# Pairing a minibinder with a TonB C-terminal domain

An exposed β-strand poses a chemical problem: its backbone needs hydrogen-bond partners, while the oily and charged side chains around it make demands of their own. Here a 69-residue minibinder meets such a site on a TonB C-terminal domain-containing protein from Paraferrimonas haliotis.

Target: MDGIKTKAPYYKGLLALLATVFISGCESTPKPNELEDNYPDVTIAPALLAQKDFQRVVRHPPRYPRAMAESGTMGCASVELVLSPDYRLLQLRVIEQSTPEFGQAAYDSVRRWHWGSVTEGLLSETTKTVTRMNFCLEDGSGRCPQAISDNCPGSDVLNSIGYKIRG

Starting binder: MLFAKLKDKNGDITYLYAYKDDDDGYFIEASEFIDGGEYEVELFDDDVELYDILRRRFNFEEERFRFIR

Computed backbone of the complex, before any changes:
């Protein structure tokens, strides 16, 4: 009869389970902060990523969603970033998307950007900026159609241009 | 996967991702349209077949796209 097993750990066991749930219950999707703008008063830096020193950010393009490529669908998405002065991503929000797939692709891209090569000290305070991503399928024109970008804000632009190539 | 990084004279970066498509084709994702300009090229994959396909598709010349460490 191990009634003694129950005497000590009721509260401690419950706290341990809650703590375990917190630790192991980190979201299946890390940092999905699109619901609310927790930094509404932070000043927007509209052309931050176009500045020469910020071109050192490793900005892998978003993946062109397979379903969109197969259907011939082009579009755009805009991601709002909030950065600490040491370039930690404090918040990411998809603020516009022509389809959910493009929004997800844009979000997945930005959260994987690498800031390690950017010169320290360029930001003196928490900073907000917006990047627009255009999703274009190459058709020989050499540019994205203007209509793609008209619905998505942001002066810092990153493209995902799809080419289908036979081997 | 990330296949290459291209840097033009202005320091603007273009990334190339390459994926196998159906029927032995490729889908190439680029962050900008590739024109006939000069680039510094960093390759992340040494797939010779894919490199040759891209060179022909985008009219790359080895002298214009030398590998940069």
């Amino acid at each position: 009869m191990d009634g003694i097993k129950t005497k000590a750990p009721y509260y401690k066991g419950l706290l341990a389970l809650l703590a375990t749930v917190f630790i192991s219950g980190c979201e299946s999707t890390p940092k999905p902060n699109e619901l609310e703008d927790n930094y509404p008063d932070v000043t927007i830096a509209p052309a931050l990523l176009a500045q020469k020193d910020f071109q050192r950010v490793v900005r892998h393009p978003p993946r062109y969603p397979r379903a969109m490529a197969e259907s011939g669908t082009m579009g755009c998405a805009s991601v709002e970033l909030v950065l600490s002065p040491d370039y930690r991503l404090l918040q990411l929000r998809v603020i516009e998307q022509s389809t959910p797939e493009f929004g997800q692709a844009a979000y997945d891209s930005v959260r994987r950007w690498h800031w390690g090569s950017v010169t320290e000290g360029l930001l003196s305070e928490t900073t907000k900026t917006v990047t627009r991503m255009n999703f274009c399928l190459e058709d020989g024109s050499g540019r994205c159609p203007q209509a793609i970008s008209d619905n998505c804000p942001g002066s810092d632009v990153l493209n995902s241009i799809g080419y289908k190539i036979r081997g | 996967m990330l296949f290459a990084k291209l840097k033009d004279k202005n320091g603007d970066i273009t990334y190339l991702y390459a994926y196998k498509d159906d029927d032995d084709g490729y889908f190439i994702e680029a962050s900008e349209f590739i024109d006939g300009g000069e680039y510094e090229v960093e390759l992340f994959d040494d797939d010779v077949e894919l490199y040759d396909i891209l060179r022909r598709r985008f009219n790359f010349e080895e002298e214009r796209f030398r590998f940069i460490r």

All structures and binding changes here are computed, not measured. The binder's third strand pairs with target Ile161, Tyr163 and Ile165. Each mutant carries swaps in the binder and is compared with the parent, the best design so far.

## K20I+E32I+F33S+R57M

How do these swaps affect binding?

Prediction: Very negatively, most likely, and no reliable pose emerges. In the parent, Phe33 rests against target Glu138, Gly142, Arg143, Cys144 and Ile161. Binder Glu32 hydrogen-bonds to target Asn159, and binder Arg57 pairs with target Glu138. Removing the ring and both polar partners may be too much, though no single swap can be blamed.

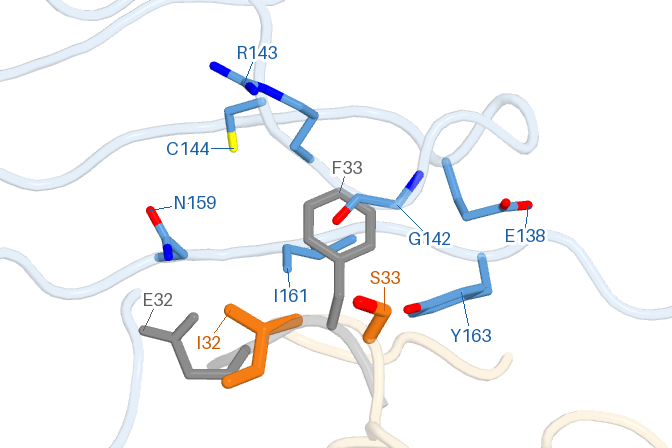
F33S and E32I, overlaid on the parent's pose near target Glu138, Asn159 and Ile161, with old side chains gray, new ones orange and target residues blue. Here and below, any dashes link polar atoms that lie close in one sampled model; some don't hold up in repeat predictions, and the text doesn't count them.

## D21S+E29A+A30G+F58W

What does this combination do to binding?

Prediction: It impairs binding severely, leaving the pose uncertain. The swaps remove binder Asp21's salt bridge to target Lys164 and the Glu29 side chain that lies against target Arg63 and Tyr64. Glycine may also loosen the pairing strand, and tryptophan may crowd target Tyr163.

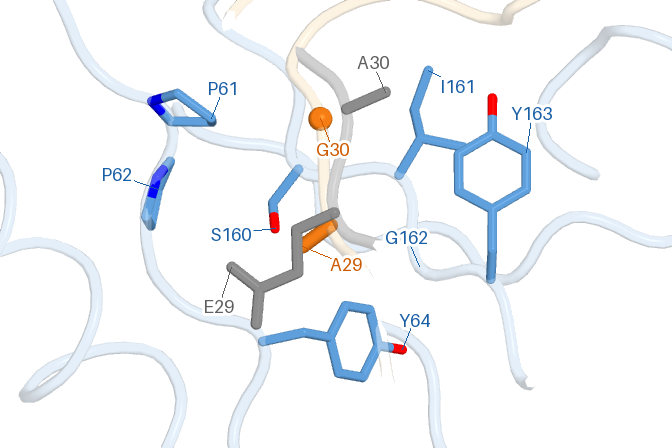
E29A and A30G near target Tyr64, Ile161 and Tyr163.

## A30M

Does binding survive A30M intact?

Prediction: No, it weakens. Methionine keeps alanine's backbone hydrogen bond to target Ile161 and adds packing on target Tyr163, while binder Asp23 gains a salt bridge to target Lys164. These contacts do not explain the decline.

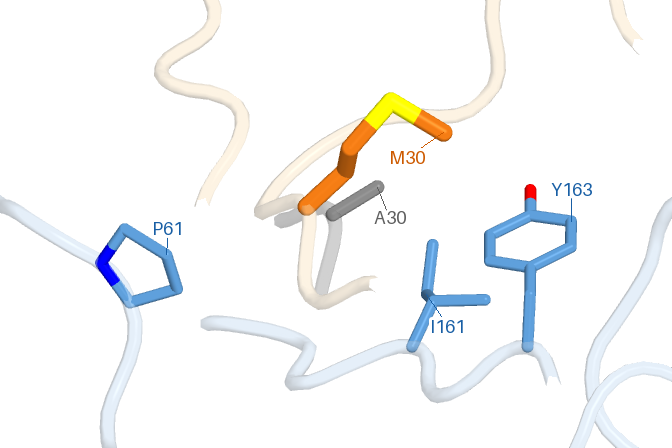
A30M beside target Pro61, Ile161 and Tyr163.

## L2M+Y17E+F27I+F58L

Does the binder hold the target better with these swaps?

Prediction: No, far worse, with no dependable pose. Three contacting rings disappear together: binder Tyr17 from target His60 and Pro61, Phe58 from target Tyr163, and Phe27 from a largely nonpolar patch. Their individual costs cannot be separated here.

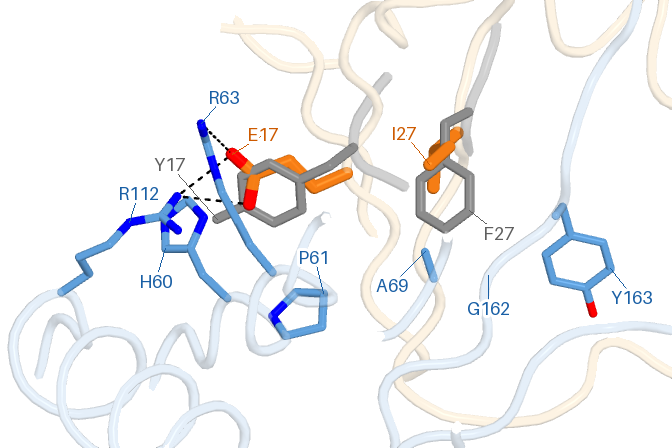
F27I and Y17E near target His60, Pro61, Ala69 and Tyr163.

## F27I

Does F27I alone make the binder stickier?

Prediction: No, much less sticky, and the complex has no convincing arrangement. The parent's Phe27 nestles among target Tyr64, Ala69, Leu137, Gly162 and Tyr163. Isoleucine is also hydrophobic, so the ring's reach and flat shape probably matter. This swap could by itself account for the previous mutant's decline.

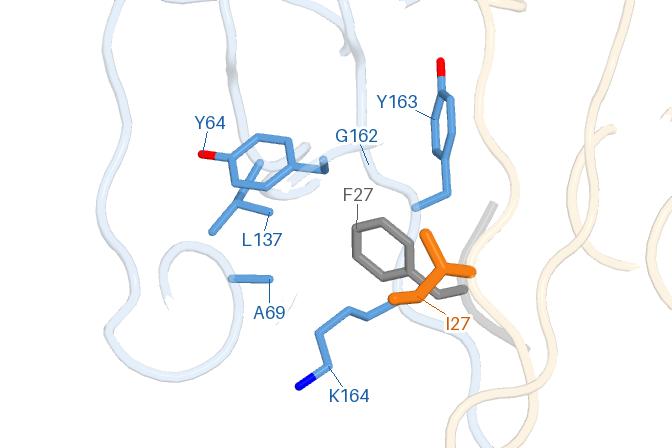
F27I among target Tyr64, Ala69, Leu137 and Gly162.

## L2V+Y17A+I53T+L54F

Should these swaps go into affinity maturation?

Prediction: No; they seem to undermine binding badly, and no pose is trustworthy. Alanine cannot reproduce binder Tyr17's hydrogen bond to target His60 or its ring packing. Binder Ile53 and Leu54 only graze target Ile165, but replacing them might disturb the binder's own helix packing.

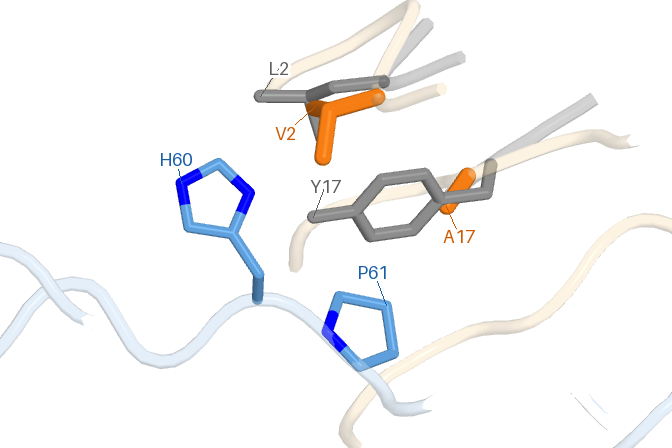
Y17A and L2V, with target His60 and Pro61.

## D21L

How would you describe the impact of D21L?

Prediction: Positive for binding, most likely. Leucine gives up the salt bridge to target Lys164 and packs on target Glu70. The backbones of binder Lys20 and Asp22 gain hydrogen bonds to target Arg66 and Glu70, respectively, although binder Phe27 loses touch with target Tyr163. Removing a negative charge may let this stretch settle against the acidic spot on the target's helix. This mutant becomes the parent.

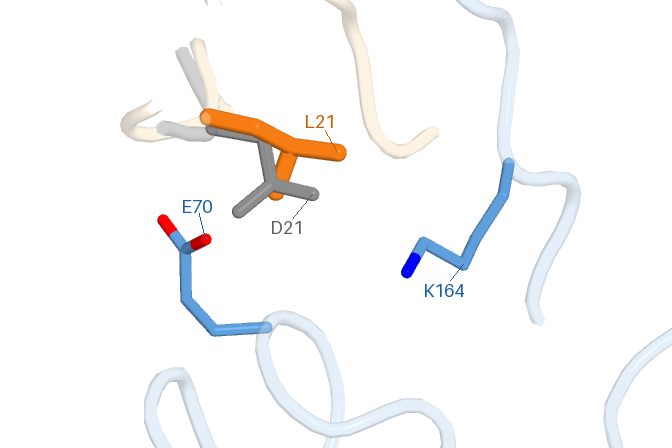
D21L near target Glu70 and Lys164, with the old binder overlaid on the new pose.

## D22E+A30L+S31W+R57H

What happens to binding with these swaps?

Prediction: It is greatly impaired. Binder Glu22, like the aspartate before it, sits near the like charge of target Glu70. Binder Leu30 adds packing on target Ile161, and Trp31 on target His60. Binder His57 trades the salt bridge to target Glu138 for a hydrogen bond to Tyr163. Meanwhile, binder Phe33 loses target Arg143, Cys144 and Ile161, perhaps displaced by the added bulk nearby.

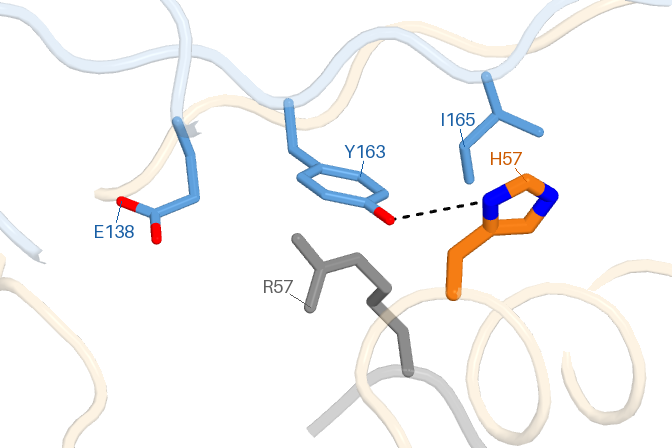
R57H near target Glu138, Tyr163 and Ile165.

## E32S

Does binding come through E32S intact?

Prediction: Yes, essentially unchanged. In this parent, Glu32 no longer bonds to target Asn159 and merely brushes target Ile161 and Tyr163. Serine does the same, so little seems at stake. The parent stays.

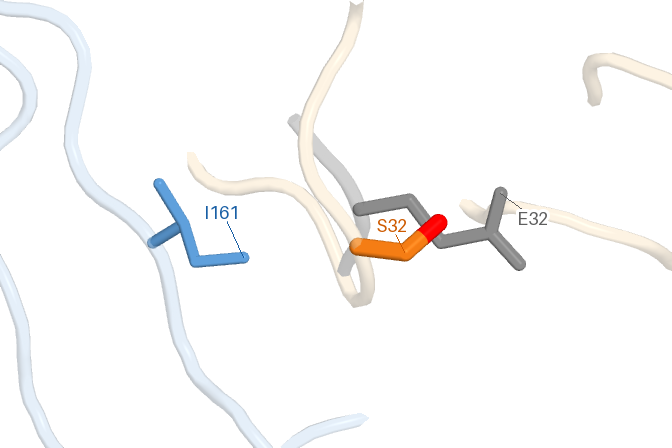
E32S beside target Ile161.

## F27W+I28V+E29V+I34V

Is the target bound better with these swaps?

Prediction: No, far worse, without a credible pose. Tryptophan may overfill the space that binder Phe27 occupies. Valine at 29 cannot keep glutamate's salt bridge to target Arg63, and valines at 28 and 34 offer less surface to target Ile165 and Tyr163. Any of these could contribute.

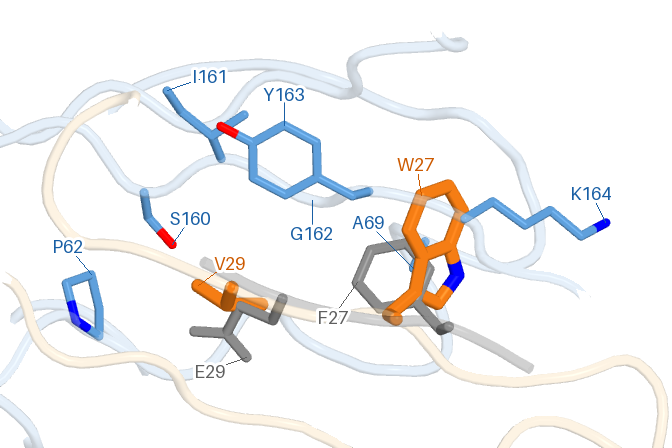
F27W and E29V near target Ala69, Ser160, Gly162 and Lys164.

## R57K

Does R57K make the binder stickier?

Prediction: No, less sticky. Lysine keeps the charge and the packing on target Tyr163 but loses arginine's contact with target Ile165 and salt bridge to Glu138. Arginine's longer, flat-ended side chain probably spans this surface better.

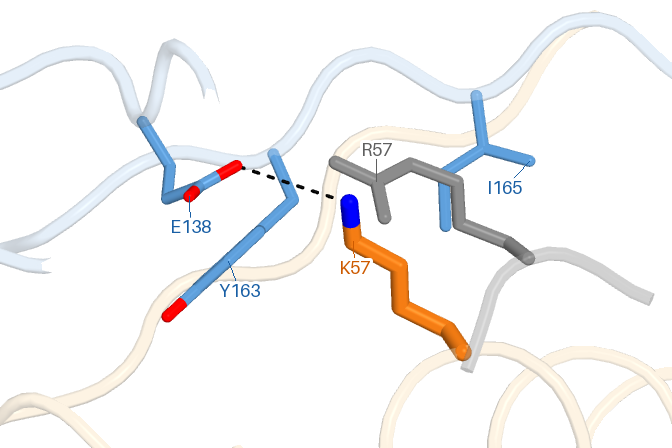
R57K near target Glu138, Tyr163 and Ile165.

## G25S

Is G25S worth carrying into affinity maturation?

Prediction: Yes; it seems to boost binding. Glycine only skims target Ile165, Arg166 and Gly167, whereas serine packs on target Lys164, which also gains a salt bridge from binder Asp23. Serine may additionally steady the start of the pairing strand. This mutant becomes the parent.

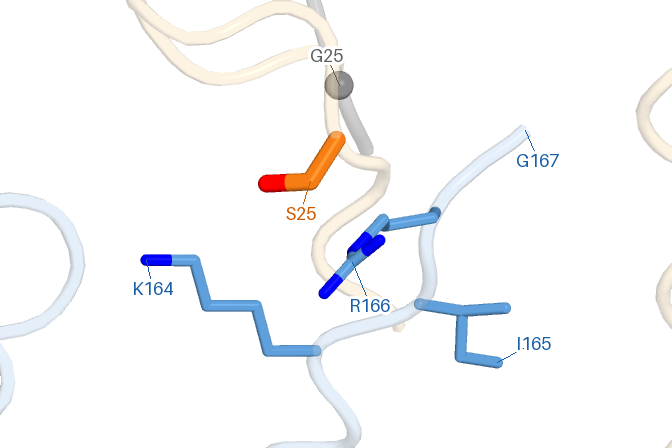
G25S near target Lys164, Ile165, Arg166 and Gly167.

## E29D

What is the impact of E29D on binding?

Prediction: Strongly negative, most likely. Aspartate retains the salt bridge to target Arg63 and the hydrogen bond to Tyr64's backbone but stops packing on either. Binder residues 30 to 32 gain contacts, while Phe33 loses target Glu138, Gly142 and Arg143. The shorter side chain may pull the strand and following loop out of position.

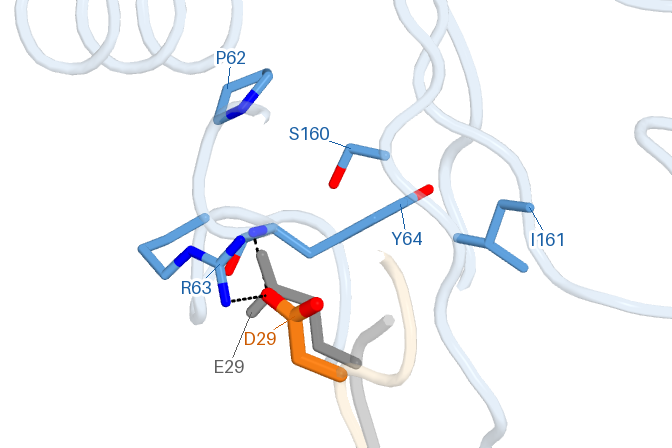
E29D near target Arg63, Tyr64 and Ser160.

## N10D+Y26I+E32S+D35R

What do these swaps do to binding?

Prediction: They enhance it. Binder Arg35 reaches the backbone of target Gly142, where aspartate made no lasting contact. Binder Ile26, a good strand former, keeps tyrosine's backbone bond to target Ile165. Binder position 10 stays off the interface, and Ser32 barely meets it. Binder Ala30 gains packing on target Tyr163, while Ile28 loses target Ile165 and Arg57 loses its salt bridge, which therefore seems dispensable. No swap can claim the gain alone, and all four enter the parent.

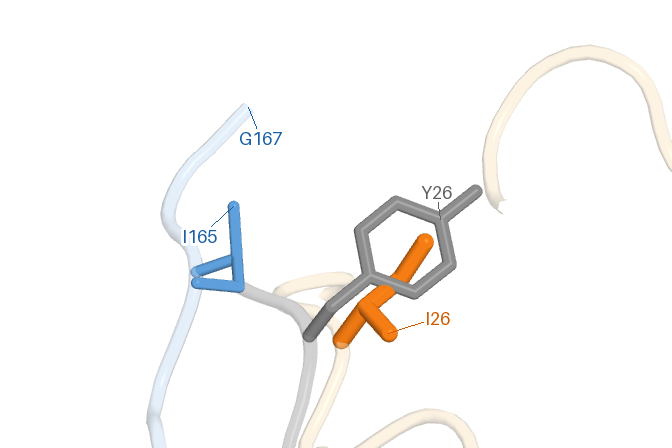
Y26I beside target Ile165 and Gly167.

## F67L

Does binding withstand F67L?

Prediction: Yes, it is about the same. Neither side chain makes steady contact with the target, and binder Ala30's lost packing on target Tyr163 appears to cost little. The parent stays.

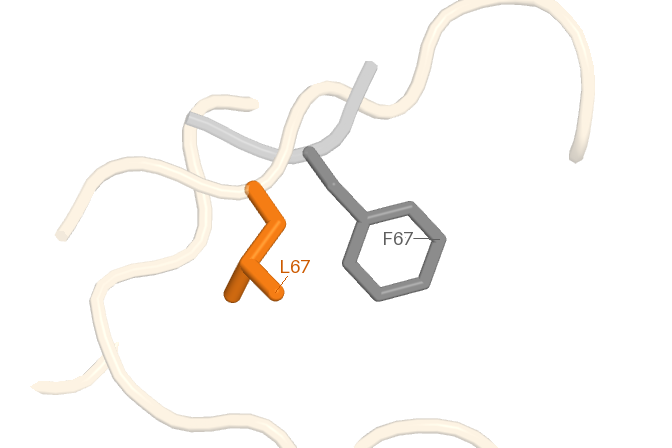
F67L, with no target residue close enough to draw.

## K20R

Does the binder bind better with K20R?

Prediction: No, about the same. Both residues hydrogen-bond to target Arg66 through their own backbone, which probably makes the choice between these side chains unimportant. The parent stays.

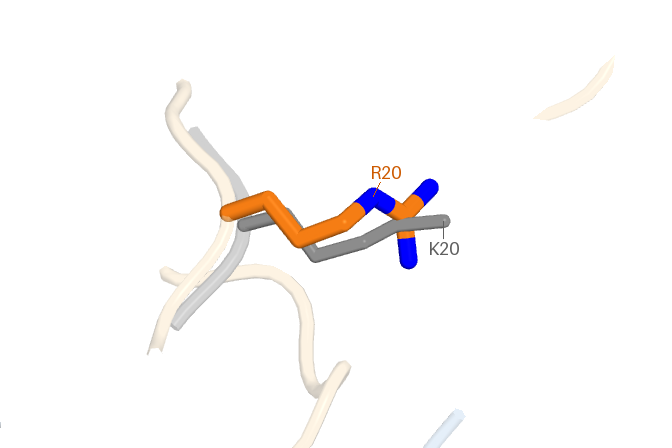
K20R, with no target residue near enough to show.

## What this target wants

The best design carries N10D+D21L+G25S+Y26I+E32S+D35R. It has a confidently modelled interface and is predicted to bind far better than the starting binder.

Final binder: MLFAKLKDKDGDITYLYAYKLDDDSIFIEASSFIRGGEYEVELFDDDVELYDILRRRFNFEEERFRFIR

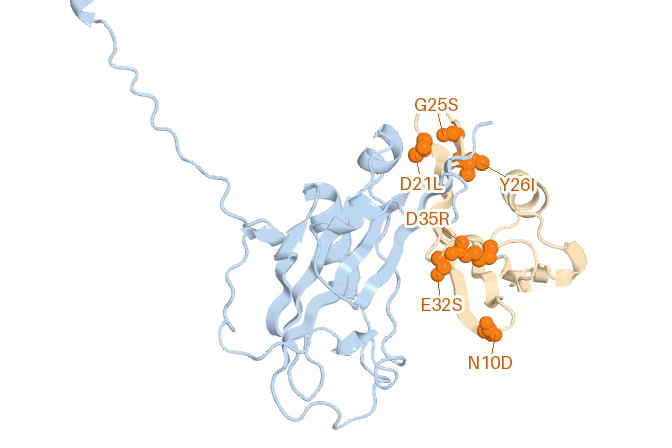
The final complex, with the target pale blue, the binder pale orange and side chains that differ from the start as orange spheres.

The predictions favor a binder strand whose positions 26, 28 and 30 pair through the backbone with target Ile165, Tyr163 and Ile161. Along it, they favor phenylalanine at 27 for the patch around target Tyr64, Ala69 and Leu137, full-length glutamate at 29 against target Arg63 and Tyr64, and small alanine at 30.

On the binder's flanks, they favor leucine at 21 near target Glu70, serine at 25 against target Lys164, and arginine at 57 over target Ile165. Binder Phe33 also looks worth preserving, since its contacts around target Arg143 shrink in two much poorer mutants, though no swap tests it alone. Binder positions 20, 32 and 67 tolerate the single swaps tried.

The predictions argue against isoleucine at 27, aspartate at 29, methionine at 30 and lysine at 57. Here, keeping a side chain's charge or hydrophobicity seems insufficient when its shape changes.